Reading the interface of a nanobody against glutathione peroxidase

The surface this nanobody covers on glutathione peroxidase from Janthinobacterium is built from strands, loops and a piece of helix. It mixes nonpolar side chains with aspartates, glutamates and arginines.

Target sequence: MTPMNDTTTLPPLPDRLSIDPSSLYHVAAVFENDVGIRFNDKERLDVEEYCISERWIKVASTKSLDRRGRPLQIKLKGKVEAFYR

Starting nanobody (VHH) sequence: EVQLVESGGGVVQPGGSLRLSCAASGFTVSDNVMYWYRQAAGIERELIAAIFYFGSTYYVDSVKGRFTISRDNSENTMYLQMNSLRAEDTGLYYCARSTRVGLSLRNLSLIDSWGQGTLVTVSS

A model of the two together, with the target as the first chain:
């Protein structure tokens, strides 16, 4: 690991990004930096996947569980902005 | 009550190996995101690895190929196998837990619970 600035640019944040390393939309290089997501102009920390062009995010439900007792994933439609902190 | 208890730290020569354990109570390891963080003296805690409730694992570049995160659901315990240890791996290693995951993976505000830490010292 380089303690000084060895890179000149951050990787571009993609149109669609998933936290799940097994997803086709997972881009590992992005997560070497602190990523932020705004949904309808408010930052959310619980976004598991987004797509800017299709205007949605996927989040875990706080009220609904699947058959294993894990939160169901729900899709919310709205404006999505991704940025590096 | 939620508790996380780390163990397995110690003193090891460069190139050596250690296996850390994080025994959990008050929640089920496989239903949560489980993390290993480390903190060297004078530095902020840094993410090392995560194992997600959906089964996938994540590693920071500095430990890929050397460290392996795993869990044993029958023992409700998470592990970190550390191989090819280097002096820069020295630090206090914490297990941590969150009930949610998000793209802001490095944001500590998602962490619900921390262990007390186990010290790893790599010195020649």
């Amino acid at each position: 690991m380089t303690p000084m600035n060895d890179t000149t640019t951050l990787p571009p944040l993609p149109d669609r990004l998933s936290i799940d390393p097994s997803s086709l939309y997972h881009v590992a290089a992005v997560f070497e930096n602190d990523v932020g997501i705004r949904f309808n102009d408010k930052e959310r920390l619980d976004v598991e996947e987004y797509c800017i062009s299709e205007r949605w995010i996927k989040v875990a439900s706080t009220k609904s569980l699947d058959r294993r007792g894990r939160p169901l994933q729900i899709k919310l439609k709205g404006k999505v902005e991704a940025f590096y902190r | 009550e939620v508790q996380l208890v780390e163990s397995g730290g110690g003193v090891v020569q460069p190139g050596g190996s250690l296996r850390l354990s994080c025994a959990a109570s008050g929640f089920t390891v496989s239903d949560n995101v489980m993390y290993w963080y480390r903190q060297a003296a004078g530095i902020e805690r840094e993410l090392i690895a995560a194992i997600f409730y959906f089964g996938s694992t994540y590693y920071v570049d500095s430990v890929k190929g050397r460290f392996t995160i795993s869990r044993d659901n029958s023992e409700n315990t998470m592990y970190l196998q550390m191989n090819s240890l280097r002096a820069e791996d020295t630090g206090l290693y914490y297990c941590a837990r969150s009930t949610r995951v998000g793209l802001s993976l490095r944001n500590l505000s998602l962490i619900d619970s921390w262990g007390q830490g186990t010290l790893v010292t790599v010195s020649s």

Every structure and binding outcome here is predicted by computer, and none is measured. Numbering runs sequentially along each chain and follows no antibody scheme. All changes are in the binder, and each variant is built from and compared with the reference, the best design so far.

1. Q: True or false: the R100G variant is predicted to bind less tightly than the starting reference. A: True, predicted binding is weaker. R100, in the binder's CDR3 loop, lies against target D46 and forms a salt bridge with it. Glycine has no side chain and keeps no steady contact, so the missing charge pair is the likely cost. R100 stays.

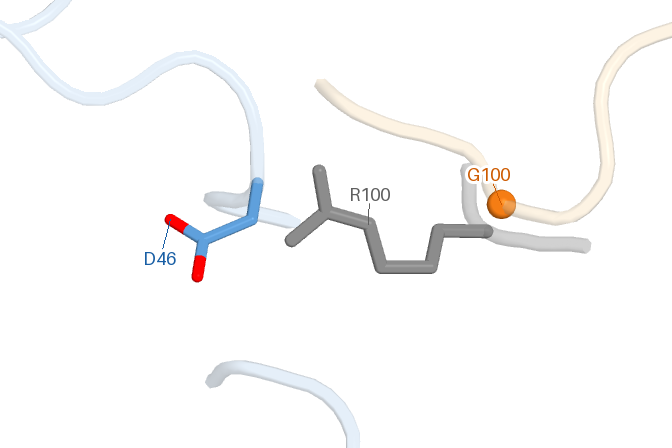
R100G beside target D46, with the old side chain in gray, the new in orange and the target in blue. Only one of the repeated predictions is pictured each time, with dashes for its possible hydrogen bonds; the text follows the consensus of the predictions, so the two can differ.

2. Q: Does the N107W variant bind the target more tightly than the reference in the model? A: No, modelled binding is weaker. In CDR3, N107 rests on target L45, and tryptophan reaches both L45 and R85. Elsewhere, binder Y58 loses its contact with target F31, and binder D61 its hold on target E32. These contacts alone do not settle why the variant suffers. N107 stays.

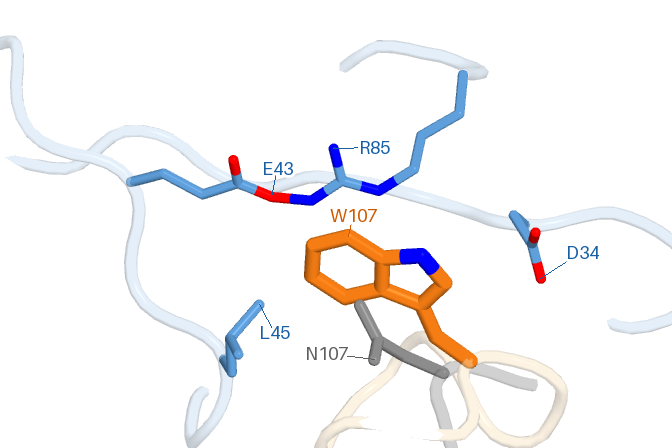
N107W with target D34, E43, L45 and R85.

3. Q: Does the G102V/S104L variant retain less predicted affinity than the reference? A: Yes, far less is predicted, and both changes are dropped. In the reference CDR3, G102 skims target I19, L45, D46 and V47, while S104 hydrogen-bonds to the backbone of target V35. The variant cannot be placed reliably. Valine may crowd the loop and leucine lacks serine's hydroxyl, but their effects cannot be separated.

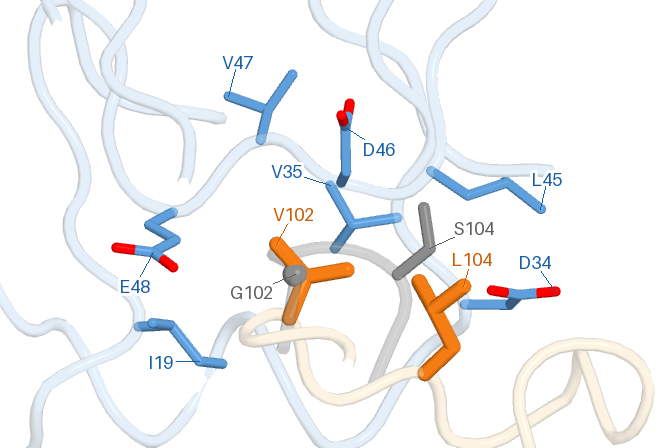
G102V/S104L laid onto the reference pose, with target I19, V35, L45, D46 and V47.

4. Q: True or false: the S104E variant is expected to bind less tightly than the reference. A: False, it is expected to bind more tightly. This CDR3 position trades its hydrogen bond to target V35 for packing and a salt bridge with target R85. The new charge pair plausibly explains the gain, which comes even though binder Y58 and D61 lose the same contacts as with N107W. S104E joins the reference.

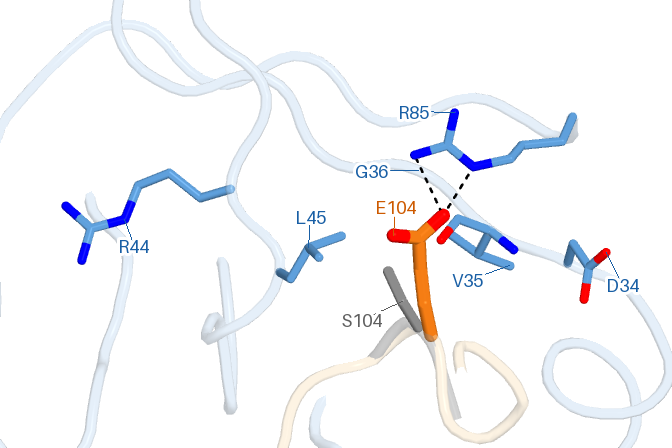
S104E with target D34, V35, G36 and R85.

5. Q: Is the Y53M variant predicted to bind the target more tightly than the reference? A: No, predicted binding is much weaker. Y53 in CDR2 hydrogen-bonds to target E48 and leans on R70 and P71. Methionine keeps only the R70 contact, suggesting that this site needs tyrosine's combination of a broad ring and a hydrogen-bond donor. Y53 stays.

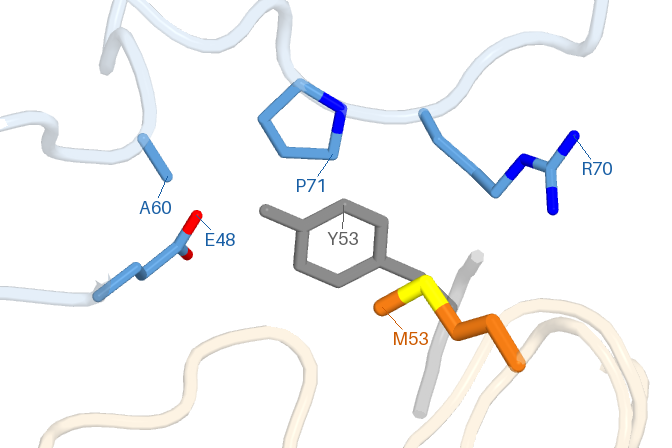
Y53M with target E48, A60, R70 and P71.

6. Q: Does the D31T/V101G variant retain less computed affinity than the reference? A: Yes, computed affinity falls. Binder position 31, in CDR1, only grazes the target before and after. In CDR3, V101 sits against target I19 and E48, whereas glycine merely brushes D46 and E48. Lost valine packing is a plausible cause, though not isolated, and extra contacts from binder Y53 and Y58 do not compensate. Neither change is kept.

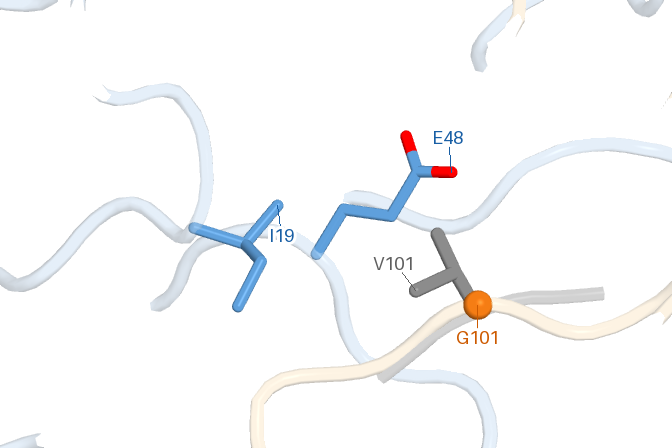
V101G with target I19 and E48.

7. Q: True or false: the L103W/N107D/L110I variant binds less tightly than the reference in the model. A: True, modelled binding is far weaker. In the reference CDR3, L103 nestles among target residues including L17, I19, F31, I37, V47 and Y50, while L110 rests on target L45 and N107 grazes it. No dependable arrangement emerges for the variant. Tryptophan may overfill the pocket, but any of the changes could contribute, and all are dropped.

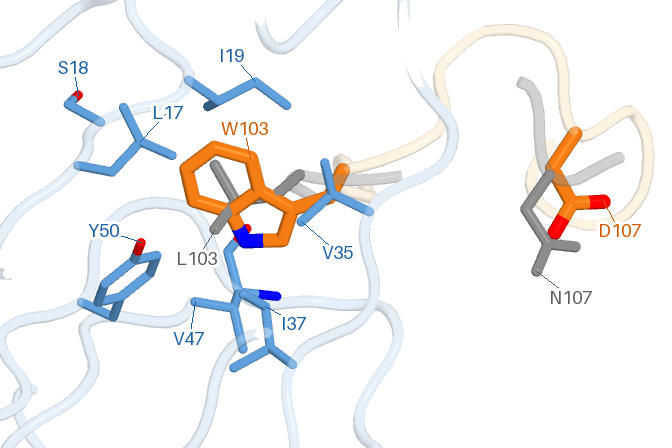
L103W/N107D with target L17, I19, I37, V47 and Y50.

8. Q: Is the R106W variant expected to hold the target more tightly than the reference? A: No, its expected binding is much weaker. R106 in CDR3 hydrogen-bonds to the backbone of target F31. Tryptophan keeps that bond and adds packing against target F31 and E32, while binder S56 slips off target P21. The contacts hardly explain so large a loss, though a positive charge may suit this acidic stretch. R106 stays.

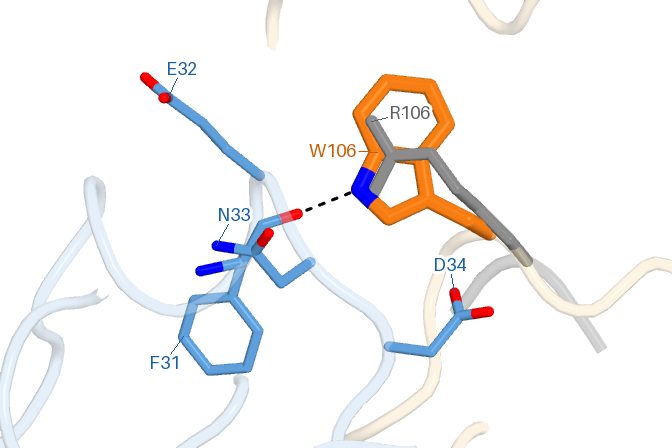
R106W with target F31, E32, N33 and D34.

9. Q: Does the T57V/G102W variant retain less predicted affinity than the reference? A: Yes, predicted affinity drops sharply. CDR2 position 57 only brushes target P21 with either residue. In CDR3, tryptophan presses on target L45 and D46, which glycine just skims, and binder R106 gains contact with target E32. The loop may need glycine's small size or flexibility, although T57V could share the blame. Both are dropped.

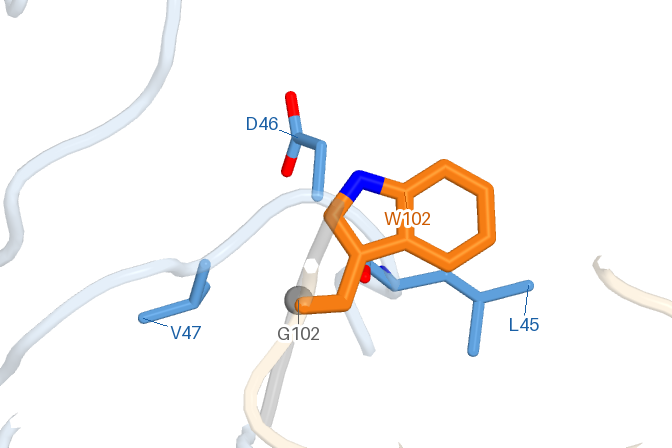
G102W with target L45, D46 and V47.

10. Q: True or false: the S98A/L103F variant is predicted to bind less tightly than the reference. A: False, predicted binding is tighter. CDR3 position 98 has no lasting target contact either way. F103 keeps leucine's pocket contacts, adds target V35 and E49, and shifts its backbone hydrogen bond from target V47 to V35. Binder L105 also gains a backbone hydrogen bond to target D34. Fuller packing may help, as may an indirect effect of alanine. Both changes carry forward.

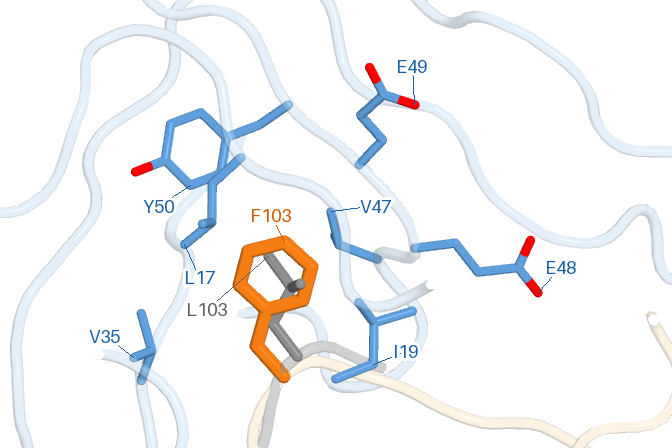
L103F with target L17, I19, V35, V47, E49 and Y50.

11. Q: Does the S56K/T57S/N107D variant bind more tightly than the reference in the model? A: No, modelled binding is far weaker. S56 in CDR2 hydrogen-bonds to target D20 and S22 and lies against P21, while binder T57 and N107 make only glancing contacts. The variant finds no trustworthy placement. Lysine may be too long for serine's niche, and D107 may repel target D34, but neither idea is tested alone. The reference stands.

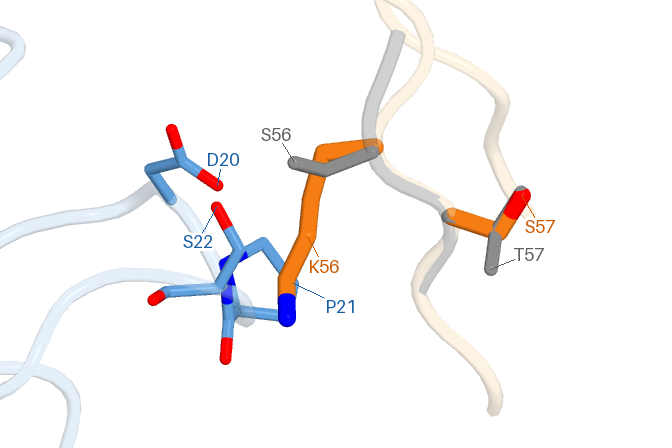
S56K/T57S laid onto the reference pose, with target D20, P21 and S22.

12. Q: Is the L105P variant expected to retain less affinity than the reference? A: Yes, it is expected to retain much less. L105 in CDR3 contacts target I19 and hydrogen-bonds through its backbone to target D34. Proline loses both and only grazes target F31, N33 and D34, although binder Y53, F54 and R106 gain contacts. Its rigid ring and missing amide hydrogen may suit this version of the loop poorly. L105 stays.

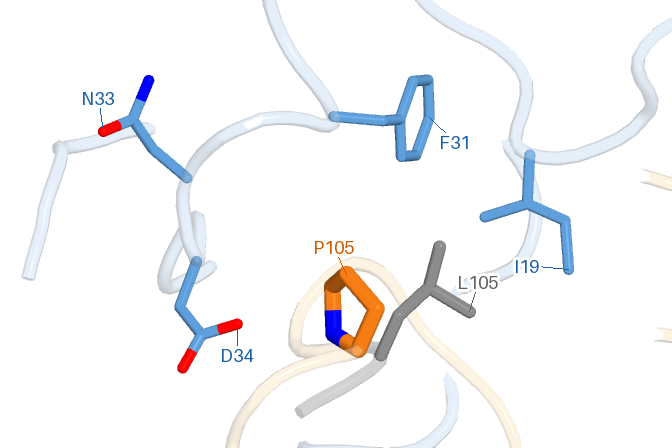
L105P with target I19, F31, N33 and D34.

13. Q: True or false: the G102Y variant is computed to bind less tightly than the reference. A: True, computed binding is weaker. Tyrosine settles against target L45 and D46, where glycine makes little contact. However, binder F103 loses its backbone bond to target V35, and binder L110 leaves target L45. Bulk here seems to disturb the rest of CDR3, and G102 stays.

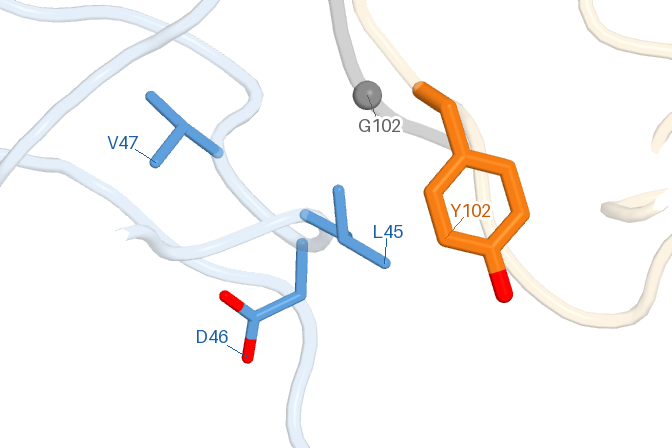
G102Y with target L45, D46 and V47.

14. Q: Is the Y58F/F103L/L105P variant predicted to bind more tightly than the reference? A: Yes, predicted binding is tighter, and all three changes carry forward. In CDR2, F58 gives up tyrosine's hydrogen bond to target F31 but extends its packing to P21 and H26. In CDR3, L103 makes backbone bonds to both target V35 and V47, P105 rests on target I19, and R106 gains a salt bridge with target D34. Proline fares badly alone, so its effect apparently depends on its companions, and no single change earns the credit.

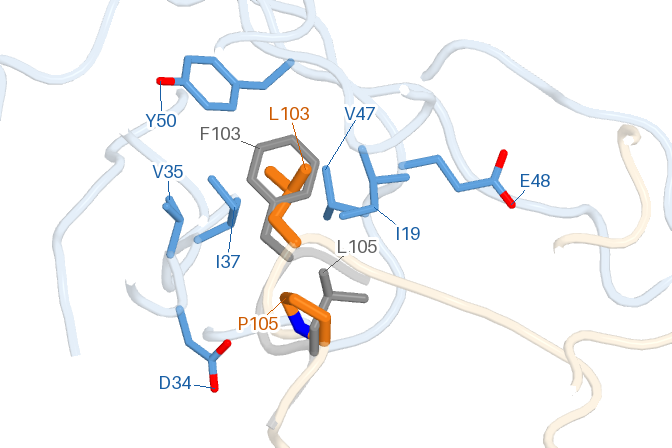
F103L/L105P with target I19, D34, V35, I37 and V47.

15. Q: Does the F58W/G102D/R106L variant retain less modelled affinity than the reference? A: Yes, modelled affinity is far lower. The variant's position on the target is uncertain, so only the old contacts offer clues. Leucine cannot reproduce R106's salt bridge with target D34, aspartate replaces a glycine near the likewise negative target D46, and tryptophan may crowd target P21, H26 and F31. None is kept.

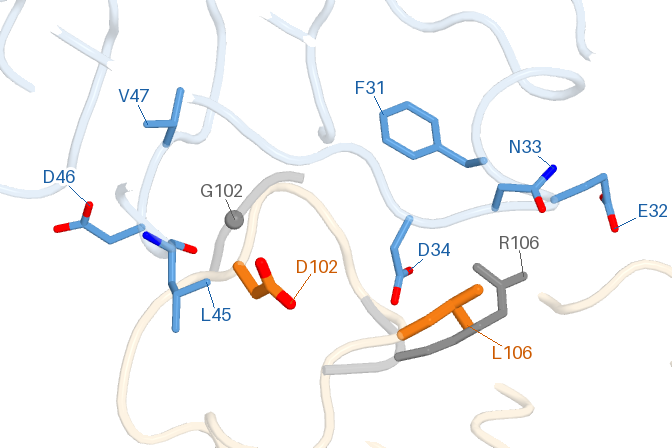
G102D/R106L laid onto the reference pose, with target F31, E32, D34, L45 and D46.

16. Q: True or false: the S30T/L103W/P105R variant is predicted to bind less tightly than the reference. A: True, predicted binding is much weaker. S30 in CDR1 scarcely reaches target R68 and R70, whereas L103 fills the nonpolar pocket and P105 covers target I19. As in the earlier variant carrying W103, no reliable complex results. An oversized ring is again a suspect, but so is arginine in place of nonpolar proline. The reference stands.

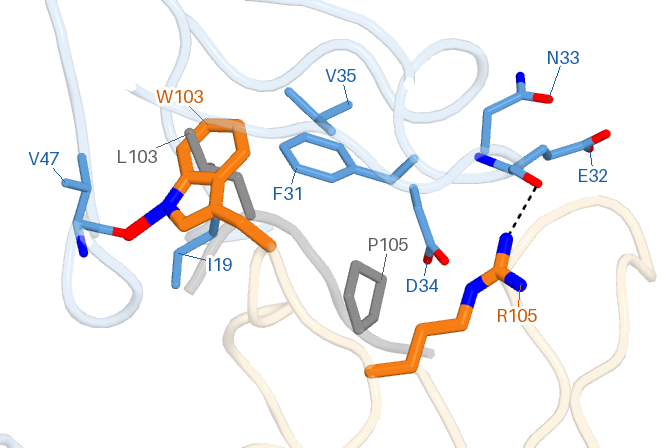
L103W/P105R with target I19, F31, D34, V35 and V47.

17. Q: Does the E104F variant bind more tightly than the reference in the model? A: No, modelled binding is far weaker. Phenylalanine still touches target D34 and R85, but loses glutamate's salt bridge to R85 and its packing with V35 and G36. Backbone bonds from binder L103 to target V35 and from binder R106 to target D34 also disappear. Glutamate may therefore help seat the loop, and it stays.

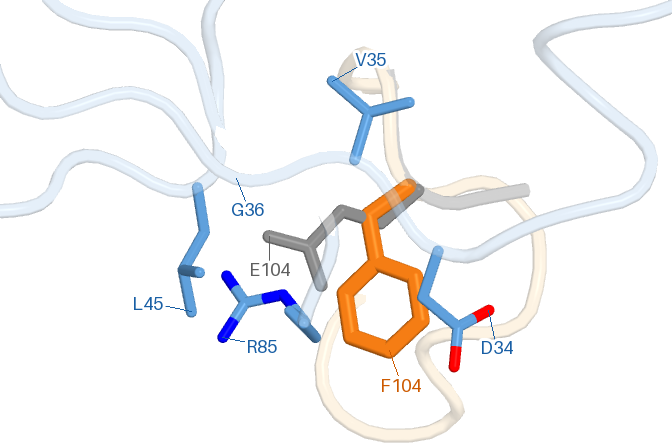
E104F with target D34, V35, G36 and R85.

18. Q: Does the E104S/P105L variant retain less predicted affinity than the reference? A: Yes, predicted affinity is lower. Serine recovers its hydrogen bond to target V35, and leucine meets target F31 as well as I19. Yet the salt bridge to target R85 is gone, along with the same backbone bonds lost with E104F. This fits a useful role for glutamate, though leucine may also matter. Neither change is kept.

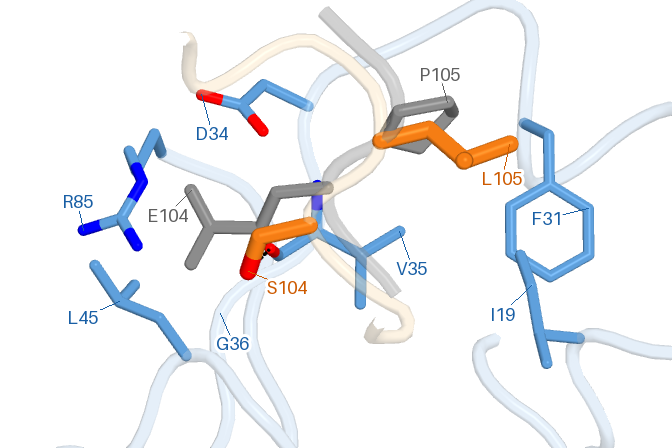
E104S/P105L with target I19, F31, D34, V35 and R85.

The best design overall is variant 14, which differs from the start by Y58F/S98A/S104E/L105P and is predicted to bind far more tightly.

Final sequence: EVQLVESGGGVVQPGGSLRLSCAASGFTVSDNVMYWYRQAAGIERELIAAIFYFGSTFYVDSVKGRFTISRDNSENTMYLQMNSLRAEDTGLYYCARATRVGLEPRNLSLIDSWGQGTLVTVSS

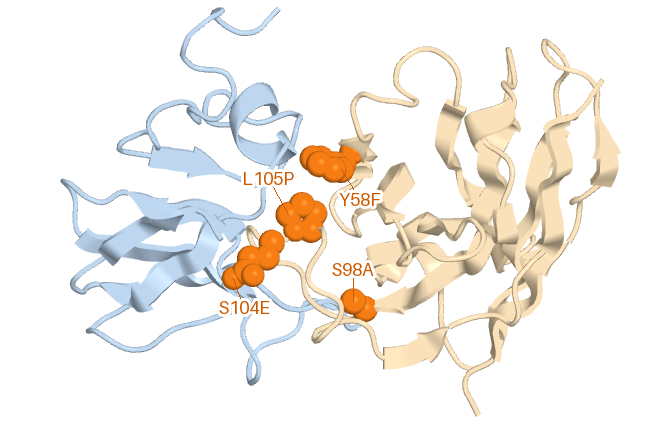
The whole final complex, with the target pale blue, the binder pale orange and the side chains that differ from the start as orange spheres.

The predictions favor a binder whose CDR3 places leucine or phenylalanine at position 103 in the pocket lined by target I19, F31, I37, V47 and Y50, with backbone hydrogen bonds to the adjoining strands. Around that anchor they favor complementary charges: binder R100 for target D46, E104 for target R85, and R106 for target D34. Glycine suits position 102, and binder V101 and L110 supply modest nonpolar packing. Proline at 105 is supported only alongside F58 and L103.

In CDR2, the predictions favor tyrosine at 53 to reach target E48, a small polar residue at 56 for target D20 and S22, and phenylalanine at 58 against target P21, H26 and F31, although the last two are never tested alone. They disfavor bulk at 102, tryptophan at 106 or 107, combinations carrying tryptophan at 103, and giving up a charge pair for a greasy contact. On this surface, a larger side chain that touches more of the target often yields weaker predicted binding.